# Edits to a minibinder against an Enterococcus Rep family protein

The target was a Rep family protein from Enterococcus.

Target sequence: MSEKIIKGRDWAFIVYPESAPENWREVLDETRMRWVESPLHDKDFNPDGTPKKPHWHVMLSADGPITLKAINKIIEPLNTPAPQKVGSGRGMIRYFIRFCCKVLNKE

Starting minibinder sequence: QNYRLYEEDGIFILKGKNRSISLPKGASSKEIIKFLRKLAEIEARAFLLFLSSSFFKENVVDKGDKEALKAAKEILKELESQ

Computed backbone of the complex, before any changes:
Amino acid sequence: MSEKIIKGRDWAFIVYPESAPENWREVLDETRMRWVESPLHDKDFNPDGTPKKPHWHVMLSADGPITLKAINKIIEPLNTPAPQKVGSGRGMIRYFIRFCCKVLNKE
Amino acid sequence: QNYRLYEEDGIFILKGKNRSISLPKGASSKEIIKFLRKLAEIEARAFLLFLSSSFFKENVVDKGDKEALKAAKEILKELESQ
Repeated sequence: MSEKIIKGRDWAFIVYPESAPENWREVLDETRMRWVESPLHDKDFNPDGTPKKPHWHVMLSADGPITLKAINKIIEPLNTPAPQKVGSGRGMIRYFIRFCCKVLNKE
Repeated sequence: QNYRLYEEDGIFILKGKNRSISLPKGASSKEIIKFLRKLAEIEARAFLLFLSSSFFKENVVDKGDKEALKAAKEILKELESQ
């Protein structure tokens, strides 16, 4: 293992309807961890102007810090991109504004 | 405990196993602010994900509901300070 181990309690990842098994919510429910699913994002665009694939944002929480290796094993059946560690408070909000919500970037 | 956020028949819904709250399209600023506060109390992450929704954009931001938007920003500040 590397000298730096990424650990966190809260994790965020994207789930694609196109790639995830139809029972992906049941897979997460079987973990008995807390998780939250966003509304479907189907109107987002990449920086080059092409449409992003439809997706959900999911936040998954453990009772205590877990490793990146552990979270990857949990979400592997969902066929998602790599998860991101989400910090408490400011980290959570920063992740959210940066990746989930453009509306609050408006002044 | 899992929560889902979705819209059905003009109603935005937070659905969990044992509880559900909702906000209809056309709700007053006061009702929207109450809903925002209740979301944050139930689950901070659900509140954040609601702000990303097309429902919030169409019914608060696009309609220029300054009071609801101000309340959303106040709740964000409260969460950030923790």

All structures and binding outcomes described here were computed, and none was measured experimentally.

## Arg45→Ile and Leu49→Met

When Arg45→Ile and Leu49→Met were applied to the binder's second helix, binding was predicted to strengthen. Ile45 kept the arginine's packing against target Val36, Met59 and Met92, giving up a hydrogen bond to target Ser61 but removing a positive charge near target Arg34. Met49 retained the leucine's contacts with target Val36 and Ser38 and also reached Glu37 and Phe96. Reduced repulsion, fuller packing or both may have helped. This variant became the running best.

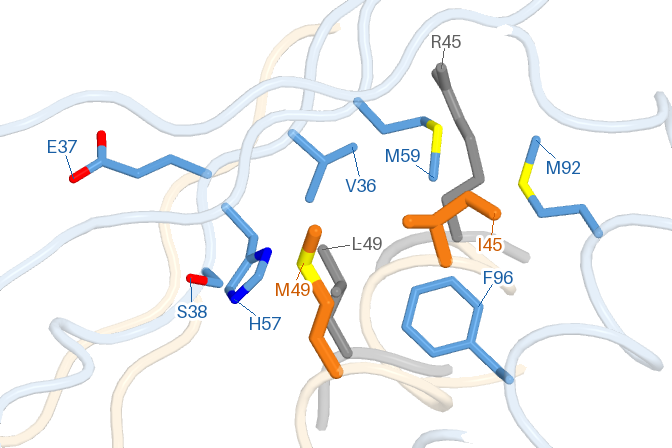
Arg45→Ile and Leu49→Met near target Val36, Met59, Met92 and Phe96, with old side chains gray, new ones orange and target residues blue. In every panel, a dashed line is a polar contact in that particular model; some don't hold up in repeat predictions, and the text doesn't count them.

## Gln1→Glu and Val61→Ile

The predicted affinity of the Gln1→Glu and Val61→Ile variant decreased. In the binder's third helix, Ile61 packed against target Val103, which valine had only grazed, and binder Glu58 gained a salt bridge to target Lys43. Binder residue 1 stayed peripheral, losing a faint contact with target Trp35. These contacts did not explain the decline, and neither edit was kept.

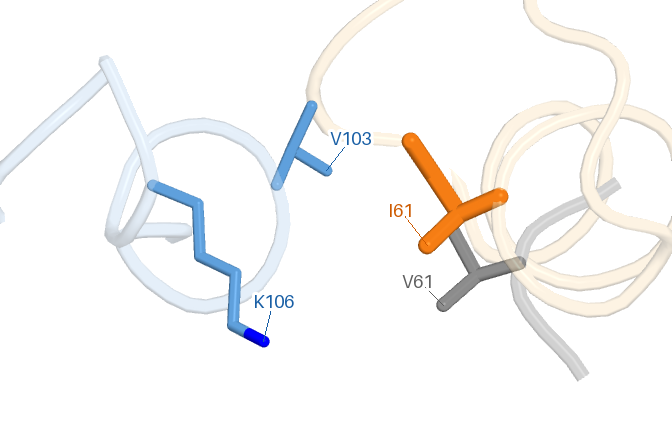
Val61→Ile beside target Val103 and Lys106.

## Phe12→Val

The Phe12→Val variant showed greatly reduced predicted binding. Phe12, on the binder's second strand, had rested against target Pro39, whereas valine made no lasting contact. Aromatic rings pack well on proline, and valine was probably too short to substitute. New contacts elsewhere, including binder Ser53 with target Pro39, did not compensate, so Phe12 stayed.

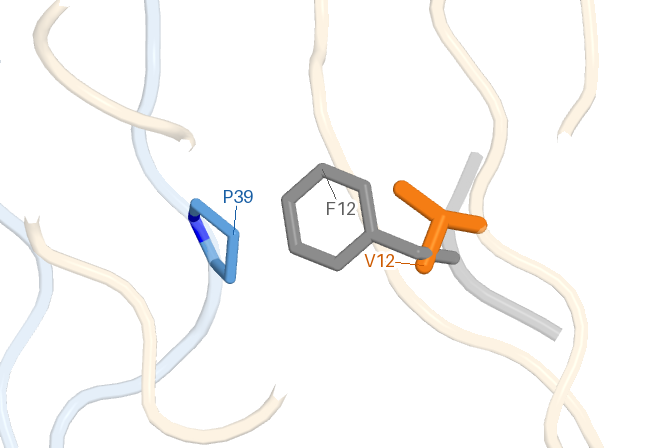
Phe12→Val beside target Pro39.

## Leu5→Gly and Glu80→Asp

The modelled interaction between the target and the Leu5→Gly and Glu80→Asp variant suffered severely. Leu5, on the binder's first strand, had formed a backbone hydrogen bond with target Glu37 and packed against Ser38 and Pro39. Glycine kept none of this, the binder shifted, and its Asn2 let go of target Asp29 and Trp35. Although Asp80 in the fourth helix gained a salt bridge to target Arg94 and packing against Ile97, the loosened strand probably mattered more. Both edits were discarded.

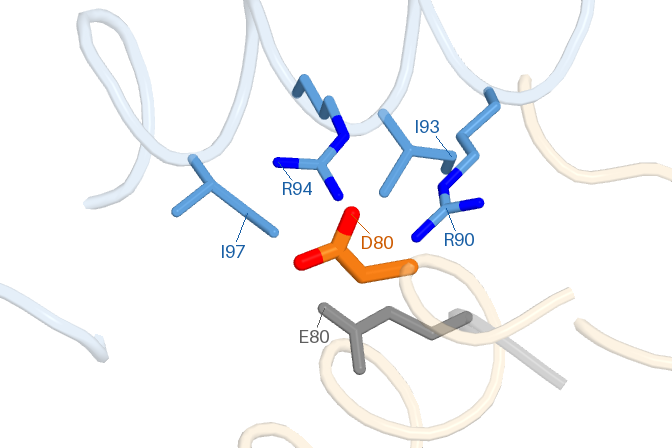
Glu80→Asp among target Arg90, Ile93, Arg94 and Ile97.

## Leu5→Tyr

Leu5→Tyr was predicted to yield a far looser binder. The variant could not be placed reliably on the target, leaving its contacts unknown. The larger ring may not have fitted where leucine met target Ser38 and Pro39, and leucine was retained.

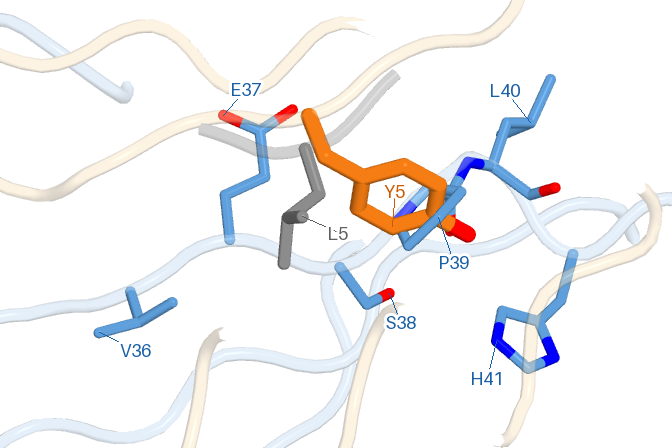
Leu5→Tyr, laid onto the earlier design's pose, near target Glu37, Ser38 and Pro39.

## Arg4→Ser and Lys73→Leu

With Arg4→Ser and Lys73→Leu applied, binding was expected to weaken sharply. Ser4, on the binder's first strand, still touched target Glu37 but could not reproduce the arginine's salt bridge. In the fourth helix, Leu73 met target Ile97, Cys100 and Cys101 instead of Leu104, and the binder moved. Either the lost charge pair or the repositioning could have been responsible, and the running best stood.

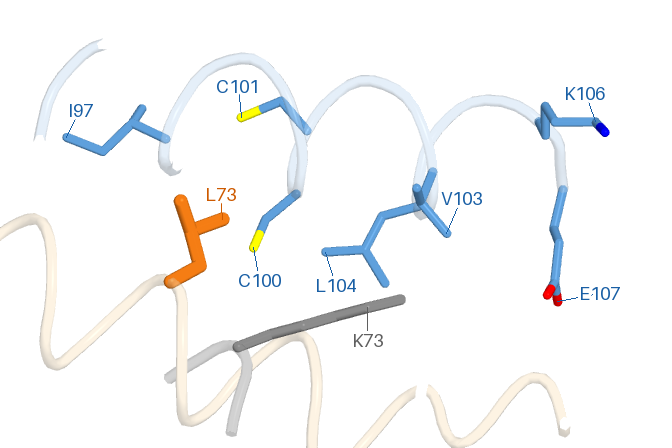
Lys73→Leu near target Ile97, Cys100, Cys101 and Leu104.

## Gln1→Gly and Glu43→Asp

The computed affinity of the Gln1→Gly and Glu43→Asp variant fell steeply, and no dependable bound arrangement emerged. Binder Gln1 had only brushed the target, whereas Glu43, in a binder loop, had formed a salt bridge with target Arg34 and packed against Val36. The shorter aspartate may have kept the charge without the necessary reach, although the edits were not tested separately. Neither was carried forward.

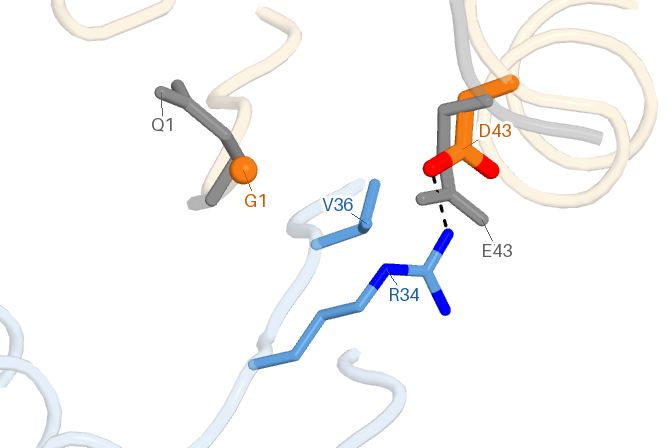
Glu43→Asp and Gln1→Gly with target Arg34 and Val36.

## Tyr6→Arg and Leu76→Tyr

The Tyr6→Arg and Leu76→Tyr variant showed much poorer predicted binding and was set aside. Tyr6, on the binder's first strand, had lightly touched target Pro39, while Leu76 in the fourth helix had lain against target Ile97. A bulkier, more polar tyrosine might have suited that hydrophobic contact poorly, but the variant's placement was too uncertain to identify a cause.

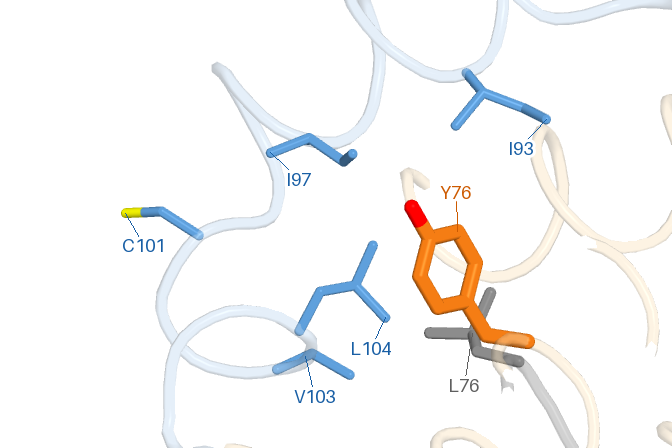
Leu76→Tyr near target Ile93, Ile97 and Leu104.

## Phe56→Lys and Lys73→Asp

The predicted interaction of the Phe56→Lys and Lys73→Asp variant with the target suffered heavily, and its bound position was unresolved. Phe56, in the binder's third helix, had contacted target Val103, and binder Lys73 had contacted target Leu104. Both edits reduced the nonpolar surface available to these hydrophobic residues, a plausible cost in either case. The running best was unchanged.

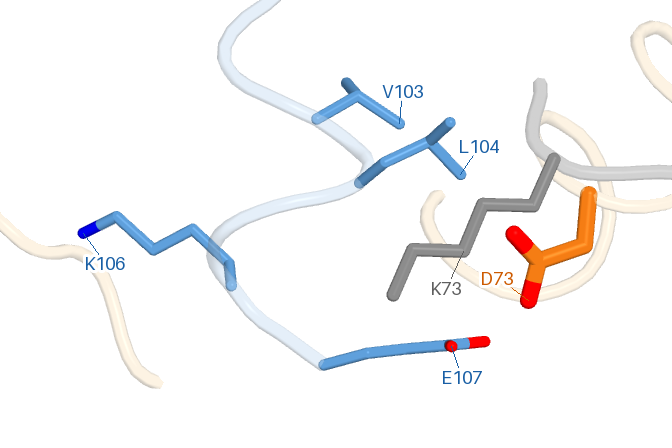
Lys73→Asp, laid onto the earlier design's pose, near target Val103, Leu104, Lys106 and Glu107.

## Arg4→Trp

Arg4→Trp gave what was predicted to be a much weaker binder, with no trustworthy model of the complex. Binder Arg4 had formed a salt bridge with target Glu37 despite lying near the like-charged target Arg25. Tryptophan, like serine earlier, could not form that bridge, suggesting that the pairing was worth the nearby repulsion. Arginine was kept.

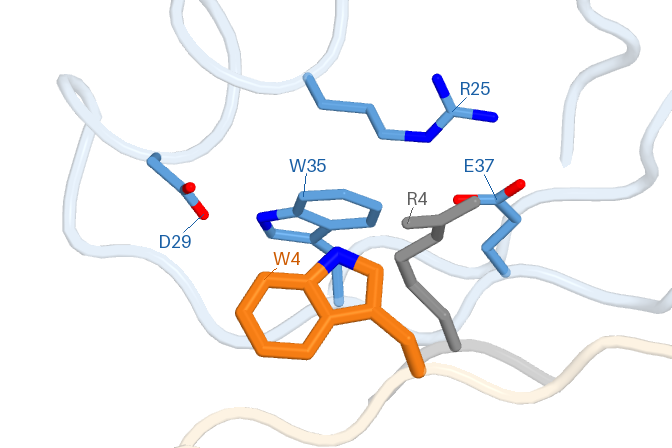
Arg4→Trp, laid onto the earlier design's pose, near target Arg25, Asp29, Trp35 and Glu37.

## Met49→Phe

When Met49→Phe was applied, the hold on the target was predicted to strengthen. Binder Phe49 preserved the methionine's contacts with target Val36, Glu37 and Ser38, and exchanged Phe96 for His57, Val58 and Cys100. The broad, rigid ring probably filled the space against the target's strands more completely.

The binder's N-terminus also rearranged. Its Gln1 gained hydrogen bonds to target Asp29 and Glu37 and packing against Trp35, taking over the Asp29 bond and Trp35 packing from binder Asn2. This variant, carrying Ile45 and Phe49, became the running best.

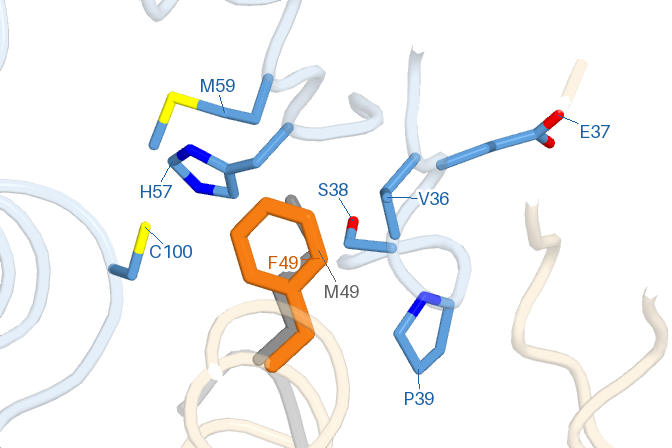
Met49→Phe among target Val36, Glu37, Ser38, His57 and Cys100.

## Glu58→Asp and Lys73→Phe

The modelled affinity of the Glu58→Asp and Lys73→Phe variant decreased. In the running best, Glu58 of the binder's third helix formed a salt bridge with target Lys43, which the shorter aspartate lost. Binder Lys73 no longer had a stable partner, whereas Phe73 packed against target Ile97, Cys100 and Cys101. The binder shifted, however, and its Gln1 contacts gave way to those of Asn2. The added packing apparently did not offset these changes, and both edits were dropped.

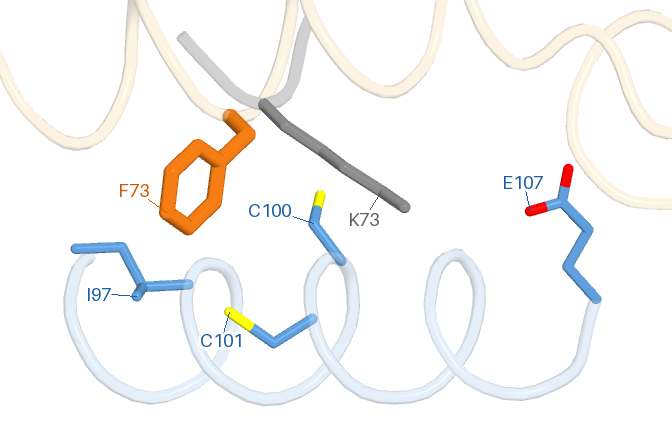
Lys73→Phe near target Ile97, Cys100 and Cys101.

## Leu5→Ile

The Leu5→Ile variant showed greatly reduced binding in the prediction. Binder Ile5 kept the backbone hydrogen bond to target Glu37 and the contact with Pro39, but leaned on Val36 instead of Ser38. Binder Gln1 again lost contacts to its neighbour Asn2. These modest changes did not fully explain so large a loss, although branching nearer the backbone may have fitted poorly. Leucine remained.

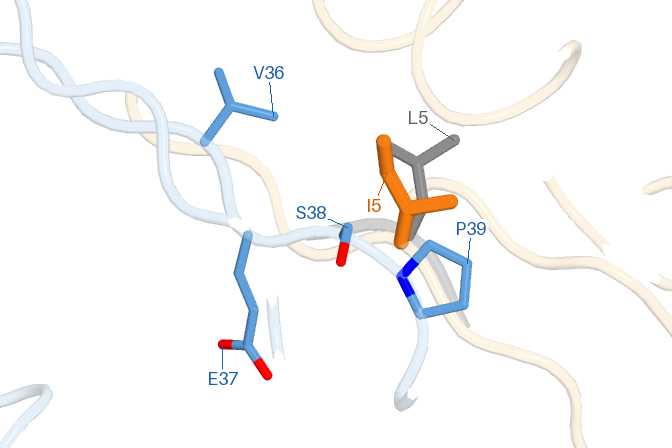
Leu5→Ile alongside target Val36, Glu37, Ser38 and Pro39.

## Asn2→Asp and Arg4→Lys

The computed interaction between the target and the Asn2→Asp and Arg4→Lys variant suffered greatly. Binder Asn2 had packed against target Arg34 and hydrogen-bonded to the backbone of Trp35, whereas Asp2 only skimmed both. Unlike asparagine, a charged aspartate side chain cannot donate a hydrogen bond. Binder Lys4 kept a positive charge near target Arg25 but lost the salt bridge to Glu37. Either edit could have loosened this segment, and neither was adopted.

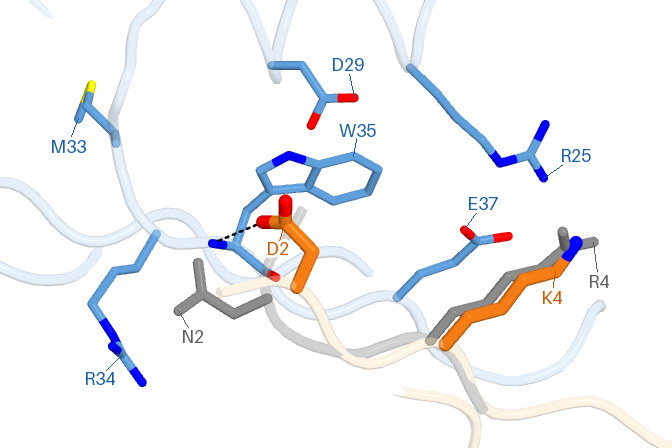
Asn2→Asp and Arg4→Lys near target Arg25, Arg34, Trp35 and Glu37.

## Lys15→Arg and Ile45→Arg

Lys15→Arg and Ile45→Arg together were expected to yield a far looser binder. Position 15, on the binder's second strand, made no persistent target contact with either side chain. Binder Arg45 kept the isoleucine's packing partners and regained the hydrogen bond to target Ser61, but returned a positive charge beside target Arg34. This supported the repulsion inferred from the first variant, although position 45 was never edited alone. The running best was retained.

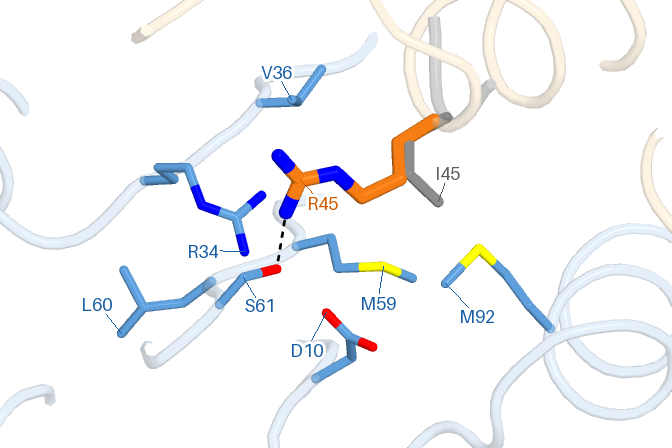
Ile45→Arg among target Arg34, Val36, Met59, Ser61 and Met92.

## Leu5→Arg

When Leu5→Arg was applied, binding was predicted to weaken drastically, and the variant had no reliable bound position. A long, charged side chain probably could not reproduce the leucine's fit against target Ser38 and Pro39. Together with the glycine, tyrosine and isoleucine variants, this suggested a need for leucine's particular shape. The edit was rejected.

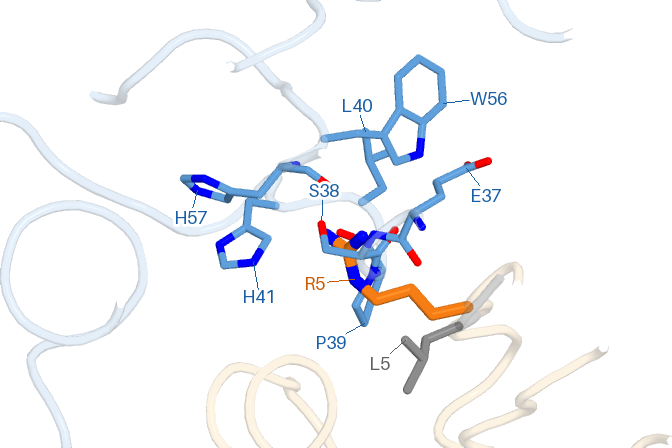
Leu5→Arg, laid onto the earlier design's pose, near target Glu37, Ser38, Pro39 and His41.

## Gln1→Arg

The predicted affinity of the Gln1→Arg variant decreased. Binder Gln1 had hydrogen-bonded to target Asp29 and Glu37 and packed against Trp35. Arginine made only glancing contacts, possibly because target Arg32 and Arg34 repelled it. Binder Asn2 gained packing against target Trp35 but lost its backbone pairing with that residue. Glutamine was kept.

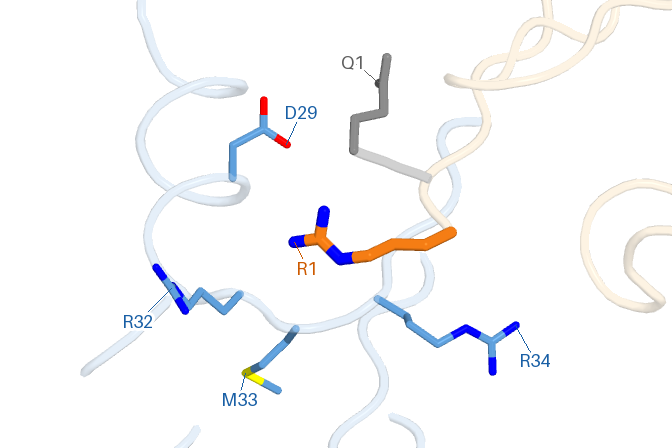
Gln1→Arg, with the old binder laid onto the new pose, near target Asp29, Arg32, Met33 and Arg34.

## The final design

The overall best design was the Met49→Phe variant, which differed from the start by Arg45→Ile and Leu49→Phe and was predicted to bind far better than the starting design.

Final sequence: QNYRLYEEDGIFILKGKNRSISLPKGASSKEIIKFLRKLAEIEAIAFLFFLSSSFFKENVVDKGDKEALKAAKEILKELESQ

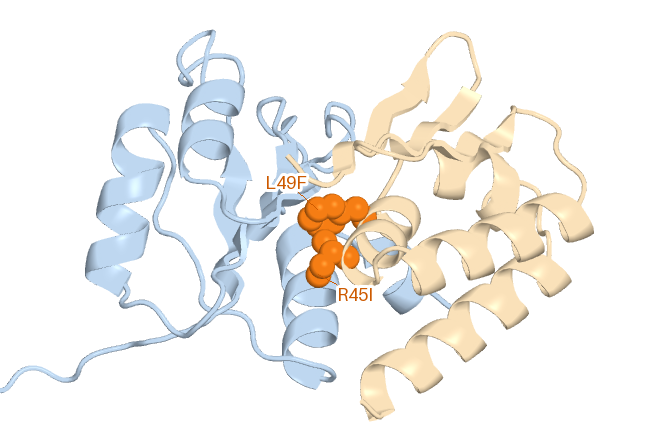
The whole final complex, with the target pale blue, the binder pale orange and the side chains changed by Arg45→Ile and Leu49→Phe as orange spheres.

## What the predictions favored

The predictions favored a binder whose N-terminal residues paired, backbone to backbone, with the target strand from Trp35 to Glu37. On the binder, this meant hydrogen-bonding amides at positions 1 and 2, the backbone of Tyr3, an arginine at 4 to reach target Glu37, and leucine at 5. An aromatic ring at binder position 12 covered target Pro39.

In the binder's second helix, they favored hydrophobic side chains: isoleucine at 45 against target Val36, Met59 and Met92, and phenylalanine at 49 against the target's strands. Binder Leu48, Leu51 and Ser52 met target Phe96 but were not tested. The long glutamates at binder positions 43 and 58 also seemed worth keeping, though that evidence came from paired edits.

The predictions argued against placing positive charge near target Arg34, shrinking binder Phe12 or replacing binder Leu5, even with isoleucine. They also gave no reason to trade the existing strand pairing or salt bridges for extra packing from the binder's fourth helix.